The target is a nucleoside deaminase from Bradyrhizobium.

Target sequence: MSRSEADVQDLRMMERCLELARQGVKQGELPFGVVIASRGQVIAEATNRVSSECDVTRHAELAALSEAQKILRRKRLPHCTLYSIVEPCPMCSFPAREARIGRVVFAISSPVMGGFSKWDESWSQLFGQRPRKLSGFLPGYAEGGATWFAIWVLIDR

Starting nanobody binder, numbered sequentially like the target: QVQLQESGGGLVQAGGSLRLSCAASGIIIRLNTMAWYRQTPGKQRERIAIIYTYGGTNYVDSVKGRFTISRDDAKNTMYLQMNSLIPEDTAVYYCNLIKIEDEERTDFWGRGTQVTVSS

A model of the two together, with the target as the first chain:
Amino acid sequence: MSRSEADVQDLRMMERCLELARQGVKQGELPFGVVIASRGQVIAEATNRVSSECDVTRHAELAALSEAQKILRRKRLPHCTLYSIVEPCPMCSFPAREARIGRVVFAISSPVMGGFSKWDESWSQLFGQRPRKLSGFLPGYAEGGATWFAIWVLIDR
Amino acid sequence: QVQLQESGGGLVQAGGSLRLSCAASGIIIRLNTMAWYRQTPGKQRERIAIIYTYGGTNYVDSVKGRFTISRDDAKNTMYLQMNSLIPEDTAVYYCNLIKIEDEERTDFWGRGTQVTVSS
Repeated sequence: MSRSEADVQDLRMMERCLELARQGVKQGELPFGVVIASRGQVIAEATNRVSSECDVTRHAELAALSEAQKILRRKRLPHCTLYSIVEPCPMCSFPAREARIGRVVFAISSPVMGGFSKWDESWSQLFGQRPRKLSGFLPGYAEGGATWFAIWVLIDR
Repeated sequence: QVQLQESGGGLVQAGGSLRLSCAASGIIIRLNTMAWYRQTPGKQRERIAIIYTYGGTNYVDSVKGRFTISRDDAKNTMYLQMNSLIPEDTAVYYCNLIKIEDEERTDFWGRGTQVTVSS
């Protein structure tokens, strides 16, 4: 697969994450959507359920990860890529490590609360690849701005 | 080869019940995740219930408490019990089977069965 084909696949999956974020907002959730894919196919996807379930642990990443394991019938997912608009927090990045997710892709860094920004040294040694930040996916977004506001702008596009 | 055939759809009054069946051939349902989807004209197909190989289930909020997914491994058949039906449940209902082979997902679909709920 050429680099351009890999870039097209990552962009397509990130567009799906945006669609999920829009759905979550319509249901009263923060605008987070996550896709877990393998071999160019979506295995599982989820939105935040924090508000609807009154449970701070119901992040989209955890829900998608749990479903992917059940669908694939494996605890370890070395051929899966986790896609998220915003860098997963430590609560979500740790189970992704436990499940041996082979690749993580996000568009917006979370330098204060990011699970890869704060815990970077163990991921590349354990999984063989560093997370990919998909630069340029969000034209007009300035790094370091309020992440919440930036996500609301994405939903309106 | 792999075939999924839905049955049990039809016309029912609001408040009524229906039981949908999905008979599978060419594949063993016990070894595969299965789901029910529904679709109304002009909208995307929506997954409403799923049953995993270990027996766990999950539902969308709009059907929780009213619909129950189950399977009979001996008959190689999955079911959807639909109670307290409302007109918004009117849709074509599709059986889905998810086959995993070398971590590659293949989906199989039935042809669908119409459920119509009259007020």

All structures and outcomes here are computed predictions, not experimental measurements.

## Variant 1

Problem: Is binding predicted to be lost with Tyr52→Phe in the binder?

Solution: Yes, predicted binding declines sharply. In the baseline, for now the starting design, Tyr52 of CDR2 hydrogen-bonds to Glu67 and rests against Lys70 on a target helix. Phe lacks the hydroxyl, and the variant finds no reliable binding position, suggesting that this particular baseline depends on that bond. The change is dropped.

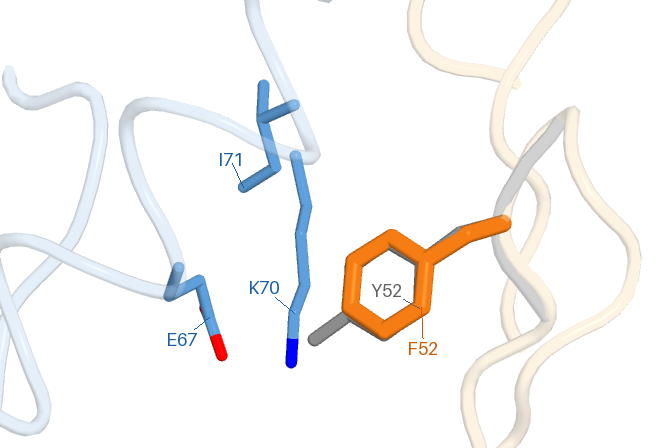
Tyr52→Phe overlaid on the baseline pose near Glu67, Lys70 and Ile71, with the old side chain gray, the new one orange and target residues blue. Dashes in these pictures mark polar contacts in a single prediction; the discussion ignores those that don't recur across predictions.

## Variant 2

Problem: Label the Tyr52→Phe plus Glu103→Trp variant as a predicted gain, loss or neutral for binding.

Solution: A large loss. Besides the Tyr52 hydroxyl, this removes the carboxylate of CDR3's Glu103, which forms a salt bridge with target Arg74 and a hydrogen bond with His79. No dependable pose emerges. Since Phe52 alone already does that, we learn little about Trp103. The baseline stays.

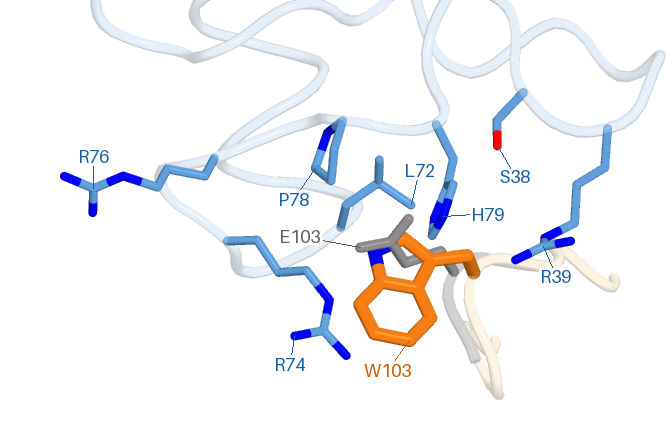
Glu103→Trp overlaid on the baseline pose, near target Arg39, Leu72, Arg74, Pro78 and His79.

## Variant 3

Problem: Give a verdict on Glu103→Asp: tighter, looser or the same predicted binding?

Solution: Much looser. Asp keeps the charge but is one carbon shorter, and the binder's placement becomes uncertain. Glu103 lies against Arg74 and His79 in a target loop, so reach probably matters here and charge alone is not enough. Glu103 stays.

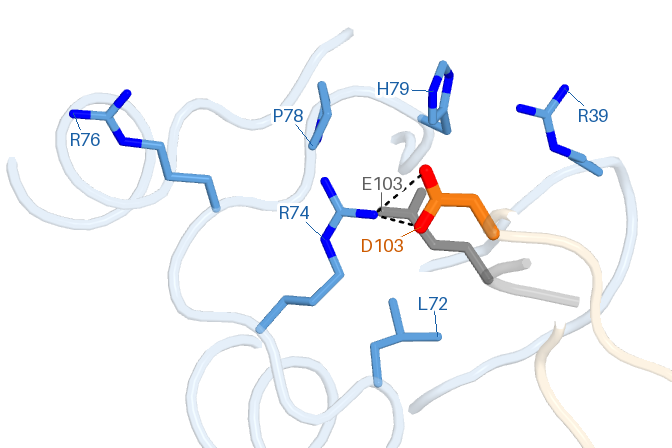
Glu103→Asp beside target Arg74, His79 and their neighbors.

## Variant 4

Problem: Is the binder predicted to bind better with Asn32→Tyr?

Solution: No, far worse. Asn32 in CDR1 has no consistent contact with the target, yet the Tyr variant cannot be placed with confidence. The contacts do not explain this, though the bulky ring might disturb the binder's own loops. The change is discarded.

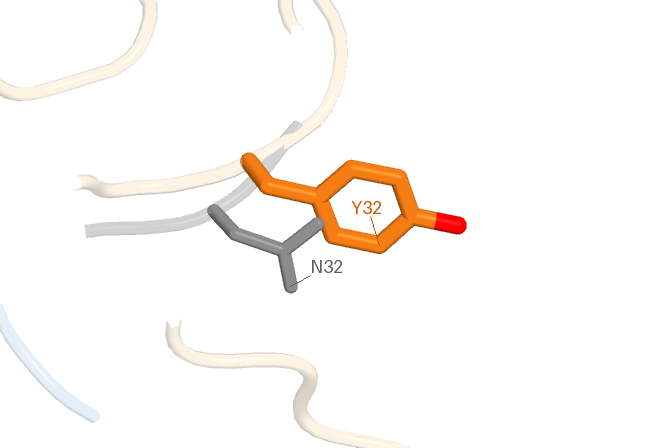
Asn32→Tyr, with no target residue close enough to be drawn.

## Variant 5

Problem: Do Glu103→Ile and Arg105→Pro together cost predicted binding?

Solution: Yes, a great deal, and no reliable pose remains. Ile cannot make Glu103's polar contacts. Arg105, also in CDR3, lies along a target strand, hydrogen-bonding through its backbone to Gln41, bonding to the backbone of Ile43 and packing against that residue. Proline has no backbone NH and restricts the chain, so it may spoil this arrangement. Either change could be responsible, and neither is kept.

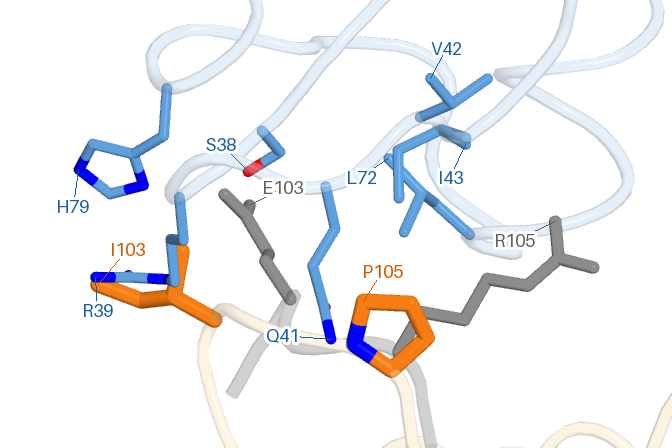
Glu103→Ile and Arg105→Pro overlaid on the baseline pose, near target Gln41, Val42, Ile43, Leu72 and His79.

## Variant 6

Problem: Is Thr53→Glu a predicted gain, a loss or neutral?

Solution: A loss. Thr53 in CDR2 only grazes Arg73 in a target loop. Glu might seem a natural partner for arginine, but the model yields no trustworthy pose, and the contacts give no clear reason. A nearby opposite charge does not guarantee a salt bridge. Thr53 stays.

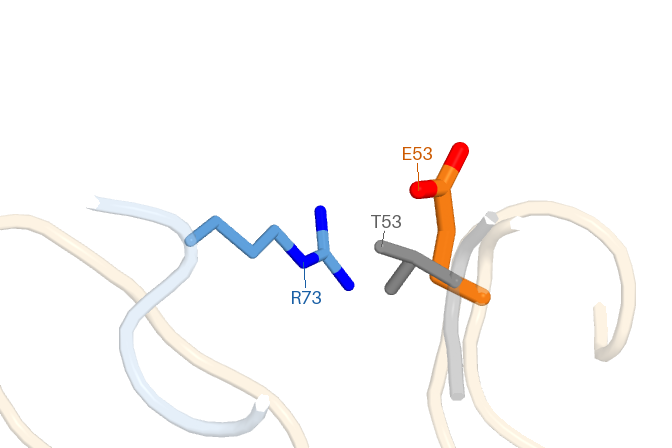
Thr53→Glu beside target Arg73.

## Variant 7

Problem: With Thr53→Leu and Ile98→Leu, is predicted binding tighter, looser or the same?

Solution: Much looser. Both original residues sit at the edge of contact, Thr53 brushing target Arg73 and CDR3's Ile98 brushing Ile71. The variant has no convincing pose. Both changes remove a branch next to the backbone, which could alter loop shape, but their effects cannot be separated. Both are dropped.

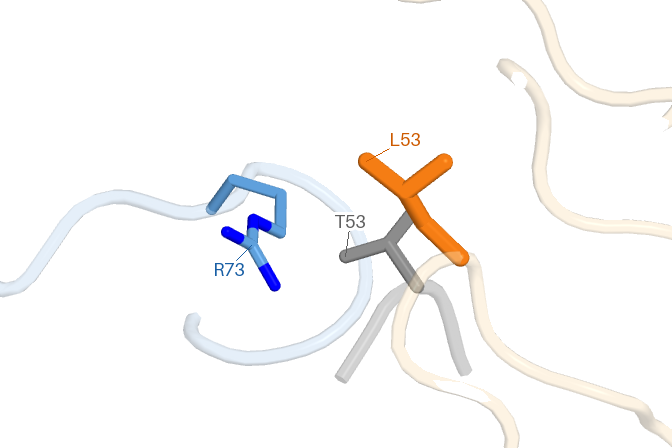
Thr53→Leu beside target Arg73.

## Variant 8

Problem: Does the model have the binder binding better with Glu103→Trp alone?

Solution: Yes, far better. The salt bridge to target Arg74 and the hydrogen bond to His79 disappear. In exchange, Trp103 packs against Arg39, Leu72, Arg74, Leu77, Pro78, His79 and Cys80, and its backbone hydrogen-bonds to Ser38. The broad ring probably fills a hollow, lined by hydrophobic groups and arginine stems, that Glu only partly occupies.

In variant 2, Phe52 evidently masked this benefit. The Trp103 design becomes the baseline.

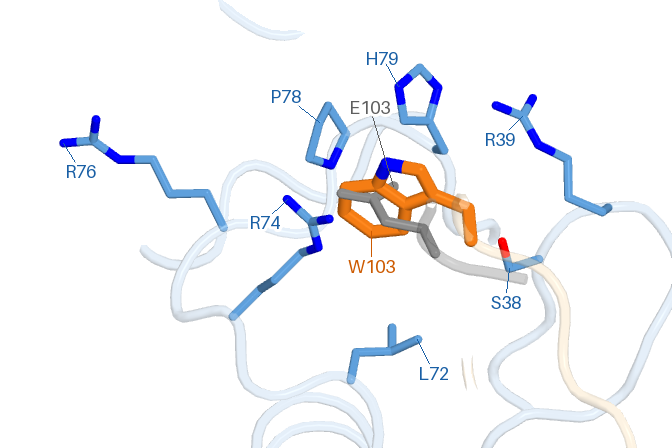
Glu103→Trp among target Ser38, Arg39, Leu72, Arg74, Pro78 and His79.

## Variant 9

Problem: Is binding expected to be lost with Tyr54→Asp and Ile100→Ser?

Solution: Yes, it is predicted to fall steeply. In CDR2, Tyr54 rests on target Lys70, whereas Asp54 finds no lasting partner. In CDR3, Ile100 packs against Ile71 and Leu72 of the helix. Ser100 still touches Leu72 and hydrogen-bonds to the Ile71 backbone, but offers less hydrophobic surface.

The binder also shifts, taking Thr53 off Arg73 and Trp103 off Leu72. Lost packing is a plausible cause, though neither change is isolated. The baseline stays.

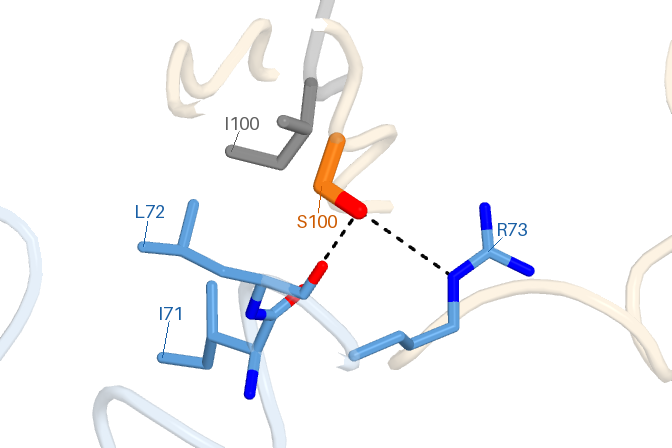
Ile100→Ser near target Ile71, Leu72 and Arg73.

## Variant 10

Problem: Label Thr53→Trp with Tyr54→Thr as gain, loss or neutral for predicted binding.

Solution: Loss. Trp53 packs against target Arg73, as Thr53 does in this baseline, and adds a hydrogen bond to the Lys70 backbone. Thr54, however, gives up the tyrosine's contact with Lys70 and gains no steady replacement. The new bond may not repay that loss, or Trp may be too bulky. Neither change is kept.

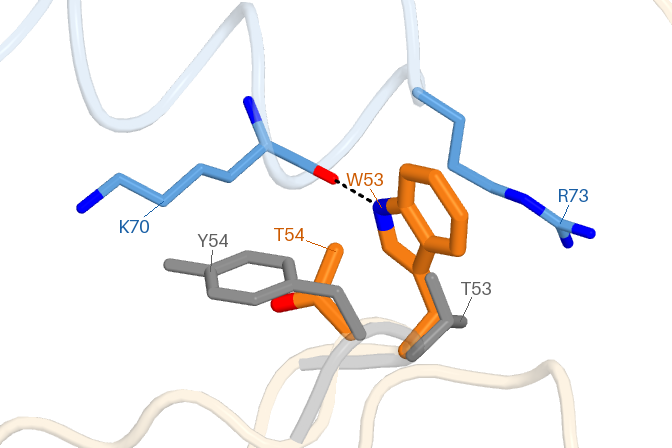
Thr53→Trp and Tyr54→Thr near target Lys70 and Arg73.

## Variant 11

Problem: What is the verdict on Glu101→Asp with Glu104→Asp: tighter, looser or the same in prediction?

Solution: About the same. In CDR3, position 101 has no regular target contact either way. Asp104 forms a salt bridge with target Arg39, where Glu104 simply packs. The binder's Asp102 also gains a salt bridge and a backbone hydrogen bond to Arg74. These additions bring no clear benefit, perhaps because water competes for such charged groups. The baseline stays.

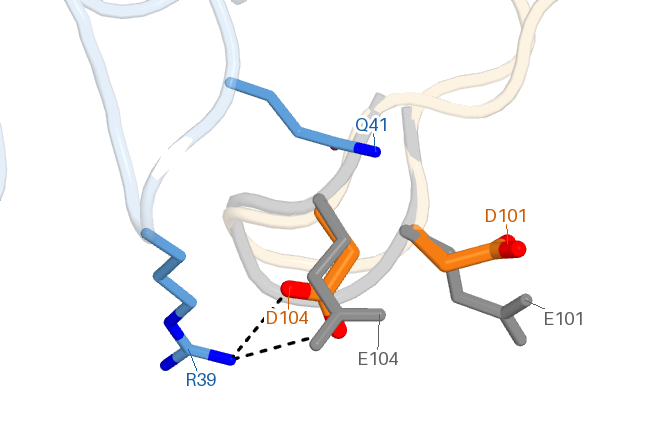
Glu104→Asp and Glu101→Asp, with target Arg39 and Gln41.

## Variant 12

Problem: Should the binder, by prediction, bind better with Tyr54→Phe and Ile100→Gln?

Solution: No, far worse, and its position on the target becomes uncertain. Phe54 retains the ring that rests on target Lys70, while Gln100 brings a polar amide to the hydrophobic Ile71 and Leu72. As in variant 9, a polar residue at 100 is a suspect, but position 54 changes both times. Both changes are dropped.

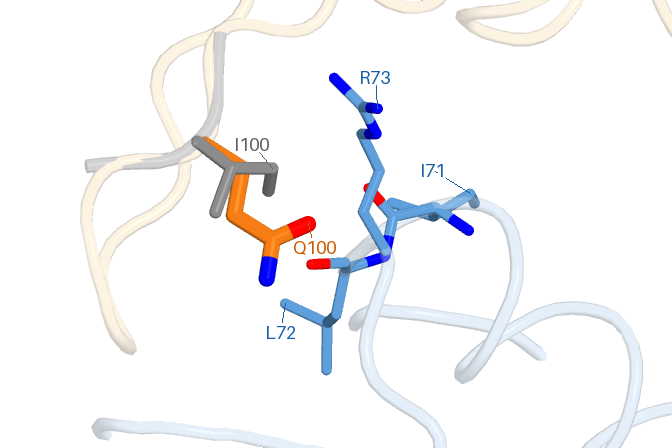
Ile100→Gln overlaid on the baseline pose, near target Ile71, Leu72 and Arg73.

## Variant 13

Problem: Is predicted binding lost with Thr53→Val and Tyr54→Glu?

Solution: No, it is gained. Val53 has nearly the shape of Thr and keeps the packing against target Arg73. Glu54 gives up the contact with Lys70 and forms a salt bridge to that same arginine. Its length may supply reach that Asp54 and Thr54 lack, although those variants carry other changes too. The credit belongs to the pair, and both changes join Trp103 in the baseline.

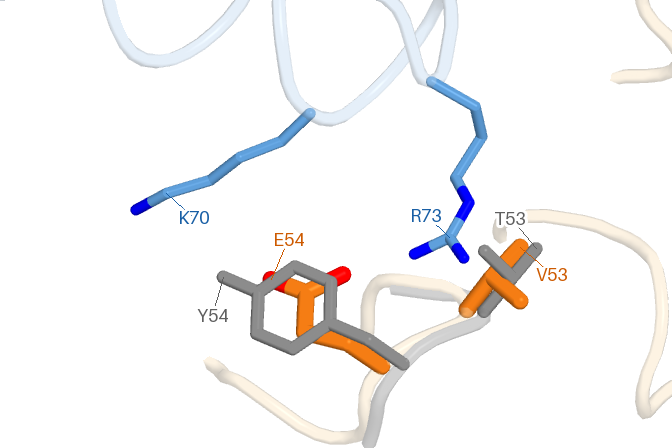
Thr53→Val and Tyr54→Glu near target Lys70 and Arg73.

## Variant 14

Problem: Classify Glu104→Gln as a predicted gain, a loss or neutral.

Solution: Neutral. Gln104 lies against Arg39 in a target loop just as Glu104 does. Together with variant 11, this suggests that charge at this position matters little. Glu104 stays.

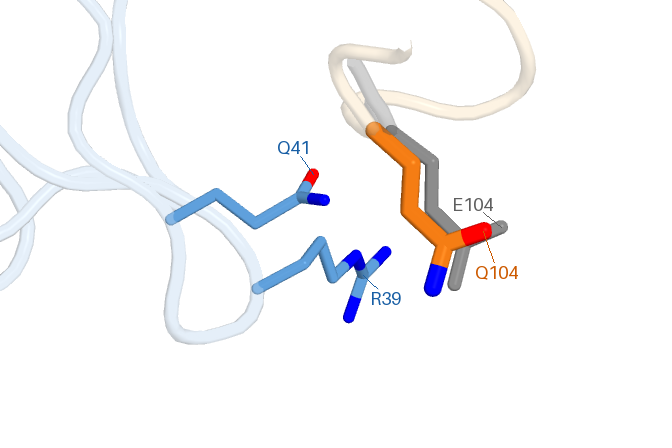
Glu104→Gln near target Arg39 and Gln41.

## Variant 15

Problem: Give a verdict on Leu31→Ser with Tyr52→Phe: is modelled binding tighter, looser or the same?

Solution: About the same. In this baseline, CDR1's Leu31 has no stable target contact, and Ser31 just skims Arg73. Phe52 loses the hydrogen bond to target Glu67 but keeps the ring's packing against Glu67, Lys70 and Ile71.

Compare variant 1, where losing this hydroxyl is very costly. The improved contacts elsewhere may now hold the binder in place without it, or Ser31 may compensate. Neither change is kept.

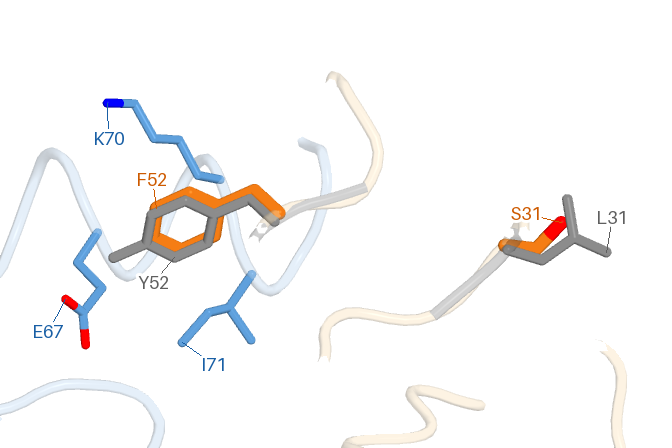
Tyr52→Phe and Leu31→Ser, with target Glu67, Lys70 and Ile71.

## The resulting design

The best design overall is variant 13, carrying Thr53→Val, Tyr54→Glu and Glu103→Trp. It is predicted to bind far better than the starting design, with moderate confidence in the modelled interface.

Final sequence: QVQLQESGGGLVQAGGSLRLSCAASGIIIRLNTMAWYRQTPGKQRERIAIIYVEGGTNYVDSVKGRFTISRDDAKNTMYLQMNSLIPEDTAVYYCNLIKIEDWERTDFWGRGTQVTVSS

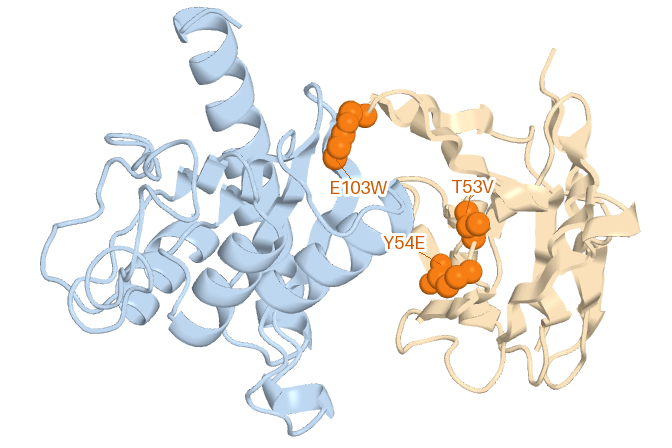
The whole final complex, with the target pale blue, the binder pale orange and the side chains that differ from the start as orange spheres.

## What this target wants

The predictions most clearly favor a large aromatic side chain at binder position 103, where Trp nestles among target Arg39, Leu72, Arg74 and Leu77 through His79. Along the target helix, they favor hydrophobic Ile100 against Ile71 and Leu72, and an aromatic ring at 52, most safely Tyr with its bond to Glu67. Target Arg73 is best served by compact Val53 paired with acidic Glu54.

The favored design also keeps Arg105 along the target's Gln41 to Ile43 strand, and two framework salt bridges, never varied here: binder Arg47 to target Glu67, and binder Asp61 to target Arg49. Position 104 tolerates Glu, Gln or Asp.

The predictions argue against Asp103, Glu53 and Tyr32 in the binder. With less certainty, because they appear only in combinations, they also disfavor polar residues at 100, Leu or Trp at 53, Asp, Thr or Phe at 54, Leu98, Ile103 and Pro105. Although this target surface is rich in arginine, extra salt bridges do not reliably help, and the largest predicted gain comes from trading one for broad packing.